# An antibody Fv against a Nyceiraevirus DUF732 domain-containing protein

Target sequence: MTACSSESEPVATTTVTESAAPSTWSSAAQDQTFLAQVELIDEFSSTSRASKIDMGRNVCVGYEQGKQMGVLQILIEEYNADAAASFMHAATSVYCPEHLR

Starting Fv: VH: EVKLVESGGGLVQPGGSLKLSCATSGFTVSDYHMYWVRQNSEKRLEWVAFIWSLGGPKFYADIVKGRFTISRDNAKNTLYLQMSRLKSEDTAMYYCTRSNKVTIGGKDSLFGLDDWGQGTLVTVSA VL: DIQMTQTTSSLSASLGDRVTISCRASQDVSKFVNWYQQKPDGTVKLLIFYASKLQSGVPSRFSGSGSGTDYSLTISNLEQEDIATYFCQQDYLPPYTFGGGTKLEIL

Folding the sequences together gives this model.
């Protein structure tokens, strides 16, 4: 397999290659990892895959701006505190691990 | 050219219902969070509701929570506000607005309501 | 909710003057303050975002400043087209509340 470079979205991490640390995952691979984590959160079961990914990326935009508390409040209001915290953690760990605590 | 055009306002009795629409054009609506803001007869601006770019999370002002529902249909480039159990204090000009593009790590950050419609008037009167 | 207070509800000035409109937040909003102009015909435009950043297409005679709880909009060299009501807004924490507005009249 060349360059580990499938174009399709359901990509698993491959094997041989020029190396990638987790922080260099492709956008498609990140999305699959993120979706797998948030599928464990019941409150998001009716939310589409595209919306989950958009929401996860908006969590990271909030962190980059210093607005993460406002994002948390929005998620708490729509869902609940535990679901919001779990979602925030999944999003930061996959899309912006530099903000993970 | 960015355009936001509100419609559906009118005169309604207390306890009544209205559904407002905002037709958008000139931008990719799915890249934007969308808002309803109202202005009362005293010219005070009140934030009403907010919905994320692909739907999902919504946030309402306490004074409308449980009575108003924000929604969007990105395929139709349209934002909605379903209003129920209307009160006299809901009398206002209702504006549809947007915030900057929703993108990760980019210059397109969520700052300010950079485009506003002309508004649609809702009058709640016995 | 974070309250935004514009204590001056109305202000008169002459063409060419410099005016400053103040806005105070009920808590620190970390510079997440925007300023809007509403013309007499009802048209609303964003002027300033993030306390001091000028929106594209807005004349440089408009400027914003502030931090913490205290923010201001300055309009220098007033022109006839600046007859409007000016609103501050915080977008730090929802609900994203507005100030009560300051109506500017030019003598």
């Amino acid at each position: 397999m060349t360059a580990c470079s499938s174009e399709s979205e359901p990509v698993a991490t491959t094997t041989v290659t020029e190396s990638a640390a987790p922080s260099t995952w492709s956008s498609a691979a990140q999305d699959q990892t993120f979706l797998a984590q948030v599928e464990l959160i019941d409150e998001f079961s009716s939310t589409s895959r595209a919306s989950k990914i958009d929401m996860g990326r908006n969590v990271c935009v909030g962190y980059e701006q210093g607005k993460q508390m406002g994002v948390l409040q929005i998620l708490i209001e729509e869902y609940n505190a535990d679901a919001a915290a779990s979602f925030m953690h999944a999003a930061t760990s996959v899309y912006c691990p530099e903000h993970l605590r | 050219e960015v355009k936001l055009v509100e419609s559906g306002g009118g005169l309604v009795q207390p306890g009544g219902s209205l559904k407002l629409s905002c037709a958008t054009s000139g931008f990719t609506v799915s890249d934007y969070h969308m808002y309803w803001v109202r202005q009362n007869s005293e010219k005070r601006l009140e934030w009403v509701a907010f919905i994320w770019s692909l739907g999902g999370p919504k946030f309402y002002a306490d004074i409308v929570k449980g009575r108003f529902t924000i929604s969007r249909d990105n395929a139709k480039n349209t934002l909605y506000l379903q209003m129920s159990r209307l009160k006299s204090e809901d009398t206002a000009m209702y504006y549809c607005t947007r915030s900057n593009k929703v993108t990760i790590g980019g210059k397109d950050s969520l700052f300010g309501l950079d485009d506003w419609g002309q508004g649609t008037l809702v009058t709640v009167s016995a | 909710d974070i309250q935004m207070t514009q204590t001056t509800s109305s202000l008169s000035a002459s063409l060419g003057d410099r005016v400053t409109i103040s806005c105070r937040a009920s808590q620190d909003v970390s510079k997440f303050v925007n300023w809007y102009q509403q013309k007499p015909d009802g048209t609303v435009k964003l002027l300033i975002f993030y306390a001091s950043k000028l929106q594209s297409g807005v004349p440089s005679r408009f400027s914003g400043s502030g931090s913490g709880t205290d923010y201001s909009l300055t309009i220098s060299n007033l022109e006839q087209e600046d007859i409007a009501t000016y609103f501050c807004q915080q977008d730090y924490l929802p609900p994203y509340t507005f100030g009560g507005g300051t109506k500017l009249e030019i003598l």

The target was a DUF732 domain-containing protein from an unclassified Nyceiraevirus, possibly a single domain of it. The site was a mostly helical surface running from about Thr47 to Tyr79. Binder residues are marked VH or VL and numbered sequentially along each chain, so the numbers may differ from standard antibody schemes.

In the starting design, CDR-H2 lay against the target from Ala50 to Asn58 and reached across to Val71, Ile74, Glu77 and Glu78. CDR-H3 touched target Gln65, while the VL loops covered the stretch from Lys67 to Ile74. Every structure here, and every rise, fall or lack of change in affinity, was computed rather than measured.

## The loops around target Asp54, Met55 and Ile74

With VH p.Pro57Met + p.Ser109Tyr + p.Phe111Arg, predicted affinity fell sharply. VH Pro57 had rested on target Met55, while VH Ser109 had lain against target Gln65 and VH Phe111 had only grazed it. The mutant could not be placed reliably on the target, so its contacts were unknown. Losing a rigid proline, enlarging a serine or charging an aromatic position could each have been responsible. The starting sequence remained the working design.

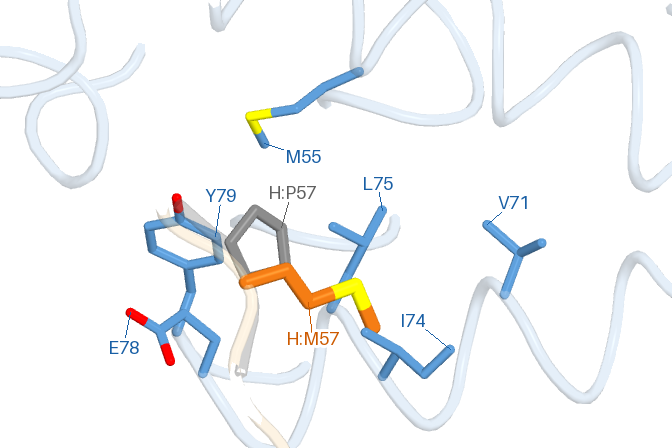
VH p.Pro57Met overlaid on the earlier pose near target Met55, Ile74 and Glu78, with the old side chain gray, the new one orange and target residues blue. Here and below, any dashes link polar atoms that lie close in one sampled model; the discussion ignores those that don't recur across predictions.

VL p.Pro94Gly also caused a large fall in predicted affinity and was dropped. The proline had packed against target Gly70, Gln73 and Ile74, and no dependable binding pose emerged without it. Glycine removes the ring's nonpolar surface and frees the backbone, so the mutation probably cost both packing and loop shape.

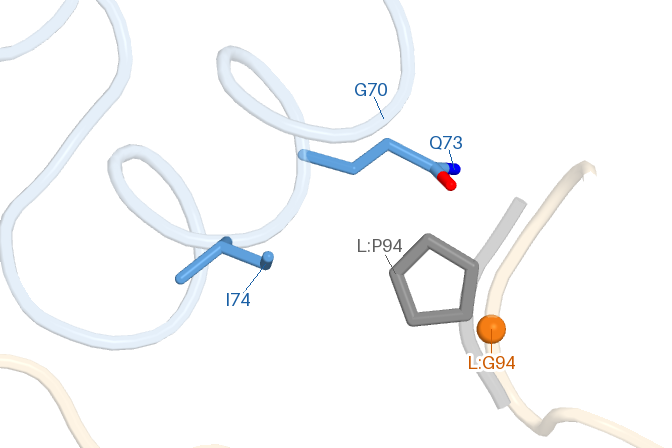
VL p.Pro94Gly overlaid on the earlier pose beside target Gly70, Gln73 and Ile74.

For VH p.Ser53Arg + p.Leu54Tyr + p.Gly105Leu, predicted affinity fell steeply. VH Ser53 had hydrogen-bonded to target Asp54, VH Leu54 had sat against target Ala50, Ser51 and Asp54, and VH Gly105 had brushed target Glu64. Arginine next to an aspartate looks attractive on charge alone, but all three replacements added bulk, and crowding may explain why no credible complex formed. The set was discarded without any one mutation being singled out.

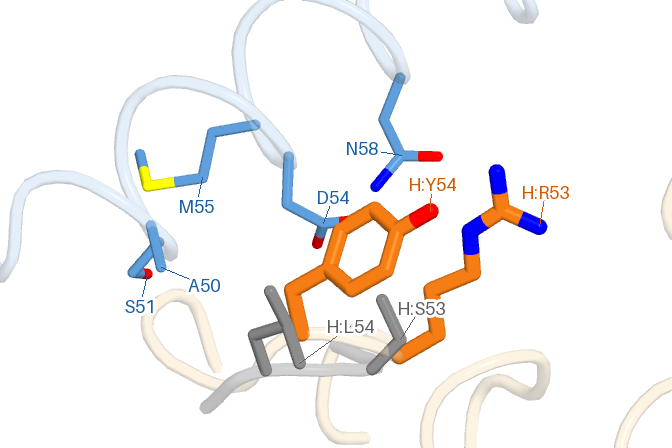
VH p.Ser53Arg + p.Leu54Tyr overlaid on the earlier pose near target Ala50, Ser51, Asp54, Met55 and Asn58.

The mutant VH p.Phe50Trp + VH p.Val102Thr + VL p.Tyr96Glu showed another large fall in predicted affinity. VH Phe50 had packed on target Ile74, VL Tyr96 had just reached that residue, and VH Val102 had made no consistent target contact. The mutant's pose was too uncertain to read. A larger ring or a new negative charge beside the hydrophobic isoleucine might have fitted poorly, but neither was tested alone. The working design stayed the same.

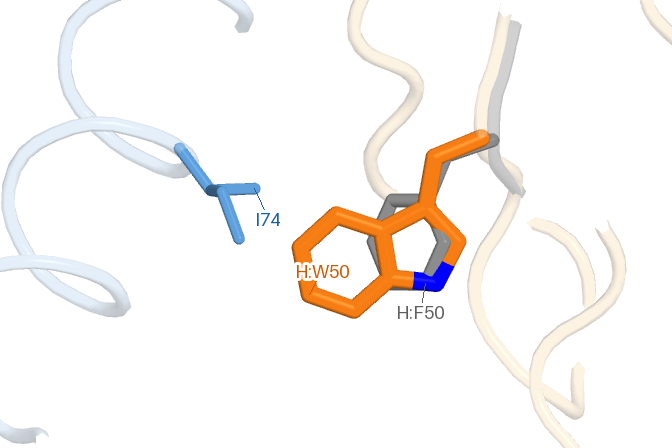
VH p.Phe50Trp beside target Ile74.

## CDR-H2 and CDR-L3 along the target helices

With VH p.Gly56Thr, predicted affinity rose. The glycine had made only glancing contact with target Ser51 and Glu78, whereas threonine packed against target Met55 and hydrogen-bonded to target Tyr79. Its methyl and hydroxyl groups plausibly suited a spot offering both nonpolar surface and a polar partner. Next door, VH Pro57 gained contact with target Glu78, although VH Trp52 lost its packing on target Ile74. This mutant became the working design.

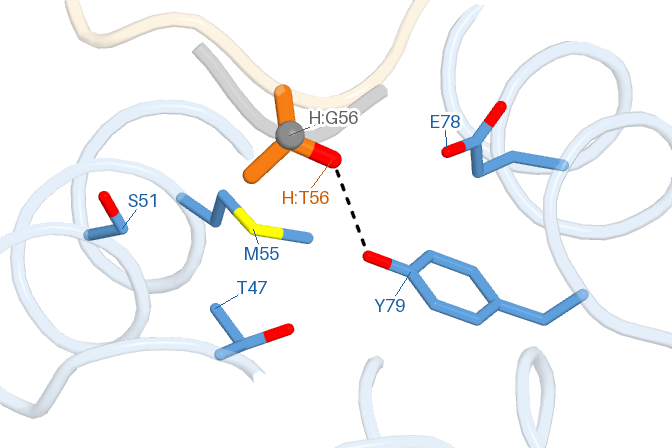
VH p.Gly56Thr among target Thr47, Ser51, Met55, Glu78 and Tyr79.

VL p.Tyr96Phe made predicted affinity fall sharply, although it removed only a hydroxyl group. The tyrosine had skimmed target Ile74, the phenylalanine made no steady target contact, and VH Pro57 lost its packing on target Leu75. These small changes did not readily explain so large a loss. The hydroxyl may have helped organize the Fv's own loops, and the tyrosine was kept.

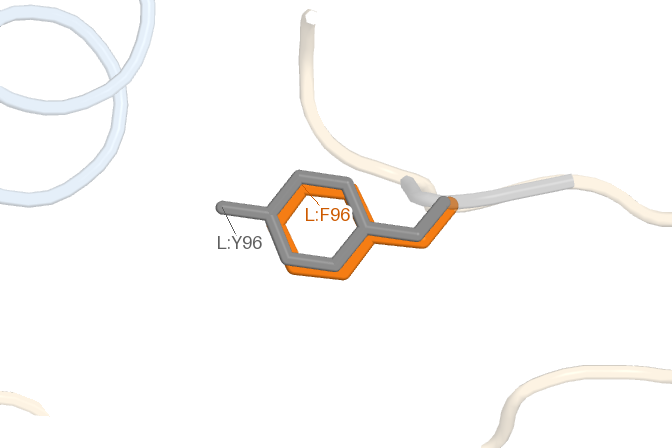
VL p.Tyr96Phe, with the old binder overlaid on the new pose and no target residue close enough to draw.

Predicted affinity fell heavily with VL p.Pro94Lys. In the working design, the proline packed on target Gly70, Gln73 and Ile74, and its backbone hydrogen-bonded to Gln73. The lysine mutant had no trustworthy pose and was set aside. Since both removing the side chain and making it long and charged were costly, the position probably needed proline's compact ring and constrained backbone.

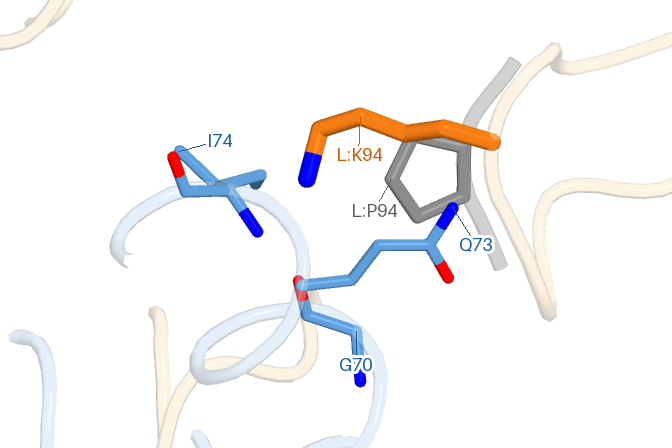
VL p.Pro94Lys overlaid on the earlier pose next to target Gly70, Gln73 and Ile74.

VL p.Asp91Ser likewise brought a steep fall in predicted affinity. The aspartate had formed a salt bridge with target Lys67, and the serine mutant could not be positioned with confidence. Serine is polar but shorter and uncharged, which suggested that the negative charge mattered here. VL Asp91 stayed.

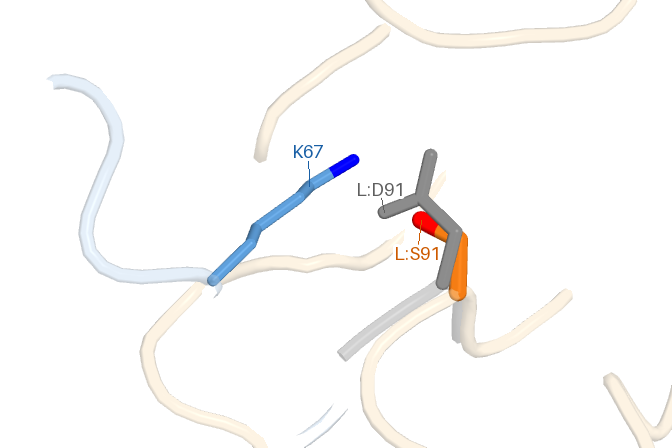
VL p.Asp91Ser overlaid on the earlier pose facing target Lys67.

After VH p.Ser53Asn, predicted affinity rose. Serine had hydrogen-bonded to target Asp54, and asparagine kept that interaction while also bonding to target Asn58, one helical turn along. An amide reaches a little farther than a serine hydroxyl and can both donate and accept hydrogen bonds, which likely let it span these residues without much added bulk. VH Asn53 joined VH Thr56 in the working design.

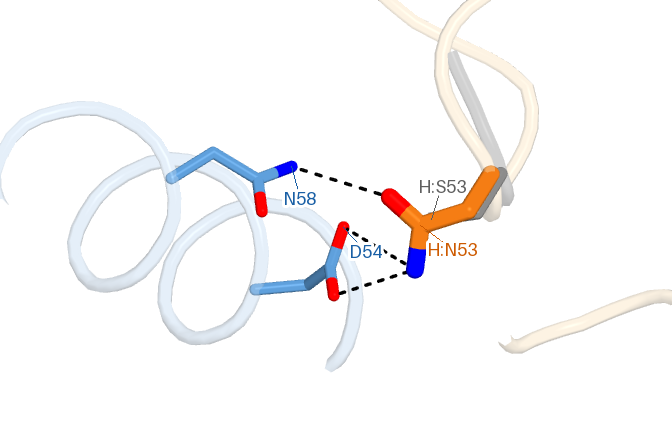
VH p.Ser53Asn beside target Asp54 and Asn58.

The combination VH p.Asn53Arg + p.Thr56Gly + p.Pro57Asn produced a large fall in predicted affinity. It removed the asparagine bonded to target Asp54 and Asn58, the threonine touching target Met55 and Tyr79, and the proline nestled among target Met55, Ile74, Leu75 and Glu78. No reliable complex was obtained, and the mutant was dropped. Arginine at VH 53 and loss of VH Pro57 had each appeared in an earlier large fall, but always alongside other mutations, so both remained only suspects.

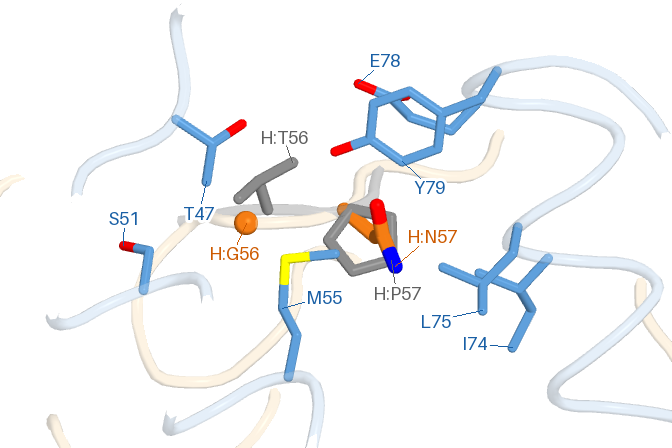
VH p.Thr56Gly + p.Pro57Asn overlaid on the earlier pose near target Met55, Ile74, Leu75, Glu78 and Tyr79.

## Target Gln65 to Lys67, and Glu78

With VH p.Ser109Thr + VH p.Leu110Ser + VL p.Tyr92Ser, predicted affinity fell. VH Ser109 had packed on target Gln65, which threonine only grazed. The backbone of VH Leu110 had hydrogen-bonded to target Gln65 and Lys67, but serine there held no steady contact. At VL 92, faint contact with target Gly66 and Gly70 dwindled to Gly70 alone. Any residue can offer backbone hydrogen bonds, so their loss suggested that CDR-H3 had shifted, though the responsible mutation was unclear. None was kept.

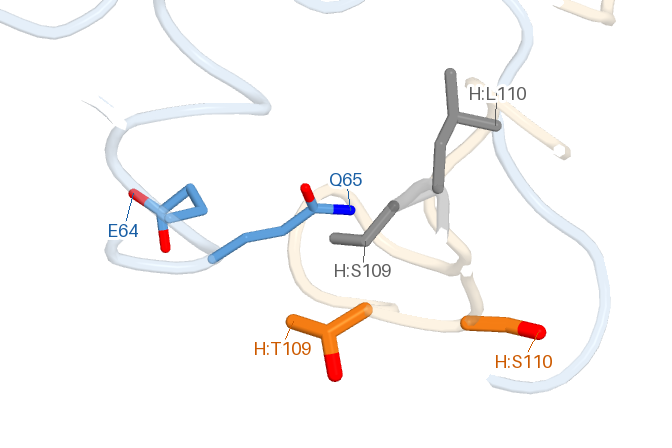
VH p.Ser109Thr + p.Leu110Ser near target Glu64 and Gln65, with the old binder overlaid on the new pose.

VH p.Lys58Arg left predicted affinity essentially unchanged. Arginine preserved the backbone hydrogen bond to target Glu78 and added a salt bridge to it, while VH Phe59 gained packing on target Gln73. Meanwhile, VH Leu110 lost its backbone bond to target Lys67, and VL Phe32 lost contact with target Gly66. The gains and losses may have cancelled, and the working design retained lysine.

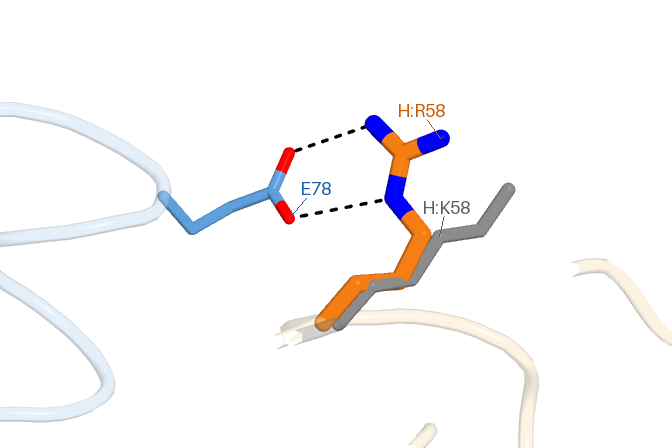
VH p.Lys58Arg beside target Glu78.

Predicted affinity also held steady with VL p.Phe32Ile. Phenylalanine had covered target Gly66 and Lys67, while the smaller isoleucine touched only Lys67. The aromatic ring and its Gly66 contact therefore seemed dispensable. The mutation was not adopted.

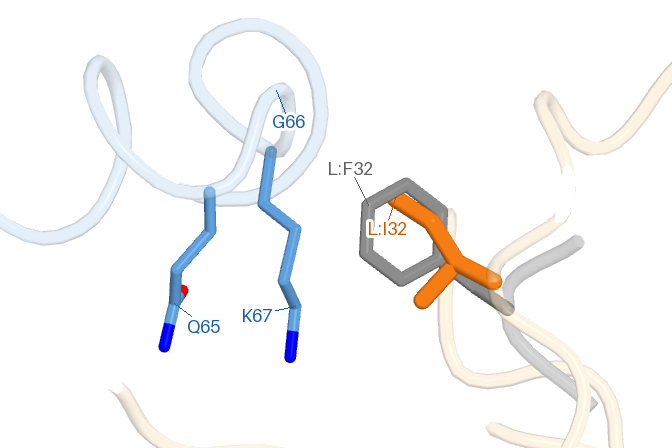
VL p.Phe32Ile near target Gln65, Gly66 and Lys67.

For VH p.Lys58Arg + VH p.Leu110Tyr + VL p.Phe32Asp, predicted affinity rose. VH Arg58 again added a salt bridge to target Glu78. VH Tyr110 gained packing on target Val61 and kept the backbone bond to Gln65, though not the one to Lys67. VL Asp32 lay against target Lys67 without a salt bridge, and the Gly66 contact was lost.

Because the arginine had been neutral alone, the gain probably involved the other mutations. The tyrosine ring added nonpolar contact, and the aspartate put negative charge near a lysine, but their contributions could not be separated. All three entered the working design.

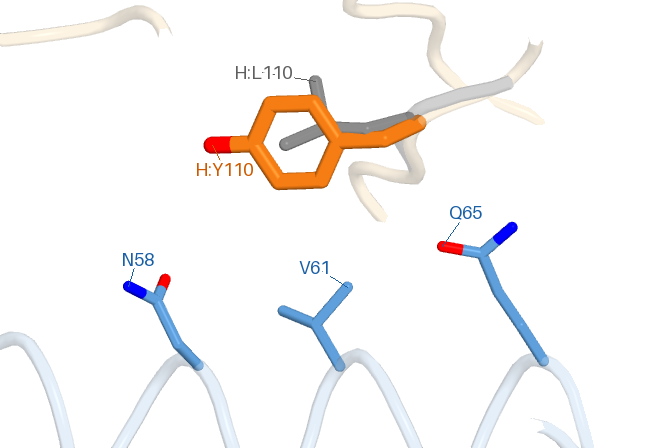
VH p.Leu110Tyr near target Asn58, Val61 and Gln65.

VL p.Asp91Arg sent predicted affinity sharply down. The aspartate had held target Lys67 through a salt bridge and a backbone hydrogen bond. Arginine replaced it with a bulky, like-charged side chain, and no convincing pose remained. Together with the serine result, this pointed to a need for negative charge here, and the aspartate was retained.

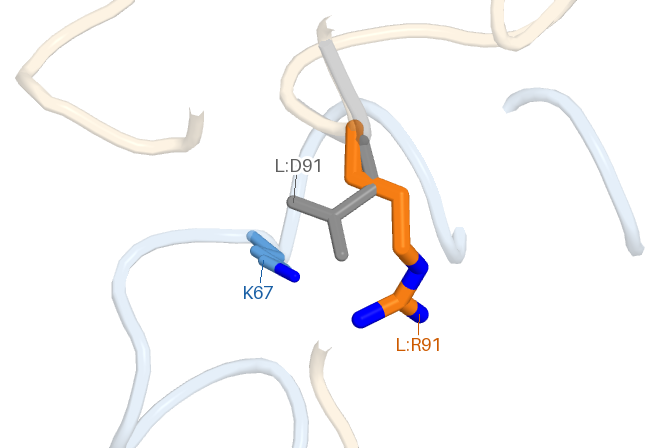
VL p.Asp91Arg overlaid on the earlier pose facing target Lys67.

With VL p.Tyr92Val, predicted affinity showed no real change. Tyrosine had lightly touched target Gly66, Lys67 and Gly70, whereas valine brushed only Gly70, and VL Asp32 lost its packing on target Lys67. These contacts apparently contributed little, and the working design was left as it was.

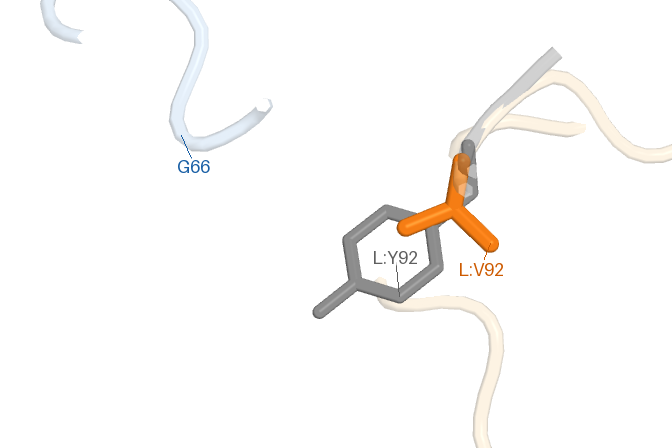
VL p.Tyr92Val near target Gly66.

## The whole interface

The best design carried VH p.Ser53Asn + p.Gly56Thr + p.Lys58Arg + p.Leu110Tyr together with VL p.Phe32Asp. Its predicted affinity was far above that of the starting Fv, and its interface was modelled with confidence.

Final Fv: VH: EVKLVESGGGLVQPGGSLKLSCATSGFTVSDYHMYWVRQNSEKRLEWVAFIWNLGTPRFYADIVKGRFTISRDNAKNTLYLQMSRLKSEDTAMYYCTRSNKVTIGGKDSYFGLDDWGQGTLVTVSA VL: DIQMTQTTSSLSASLGDRVTISCRASQDVSKDVNWYQQKPDGTVKLLIFYASKLQSGVPSRFSGSGSGTDYSLTISNLEQEDIATYFCQQDYLPPYTFGGGTKLEIL

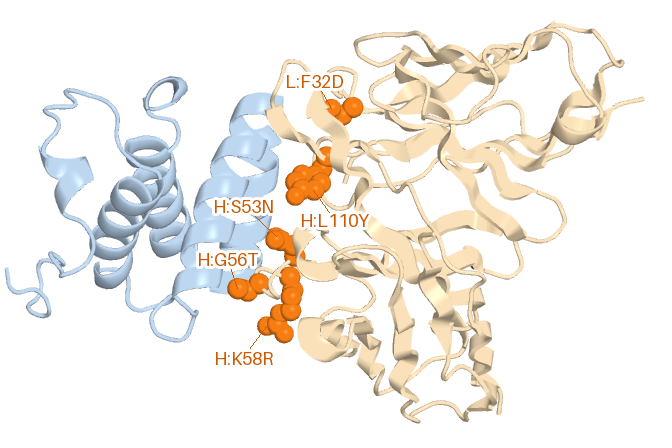
The final complex, with the target pale blue, the binder pale orange and side chains that differ from the start shown as orange spheres.

## What this target wants from a binder

The predictions favored modestly sized polar side chains in CDR-H2: an amide at VH 53 for target Asp54 and Asn58, and threonine at VH 56 for target Tyr79. Around them, VH Phe50, Trp52, Pro57 and Phe59 covered the nonpolar surface of target Met55, Val71, Ile74 and Leu75, although none was mutated alone. VH Lys107, Lys65 and Arg58 paired with target Glu64, Glu77 and Glu78, respectively. Tyrosine at VH 110, against target Val61, was favored as part of a combination.

In VL, the predictions favored an acidic residue at 91 for target Lys67, proline at 94 against target Gly70 and Ile74, and tyrosine at 96 despite its faint contact. VL 32 and 92 were more tolerant. The clearest things to avoid were neutralizing or reversing the charge of VL Asp91, replacing VL Pro94 and removing the hydroxyl of VL Tyr96. Arginine at VH 53, replacements for VH Pro57 and serine at VH 110 also looked unfavorable, though only combined mutants supported that.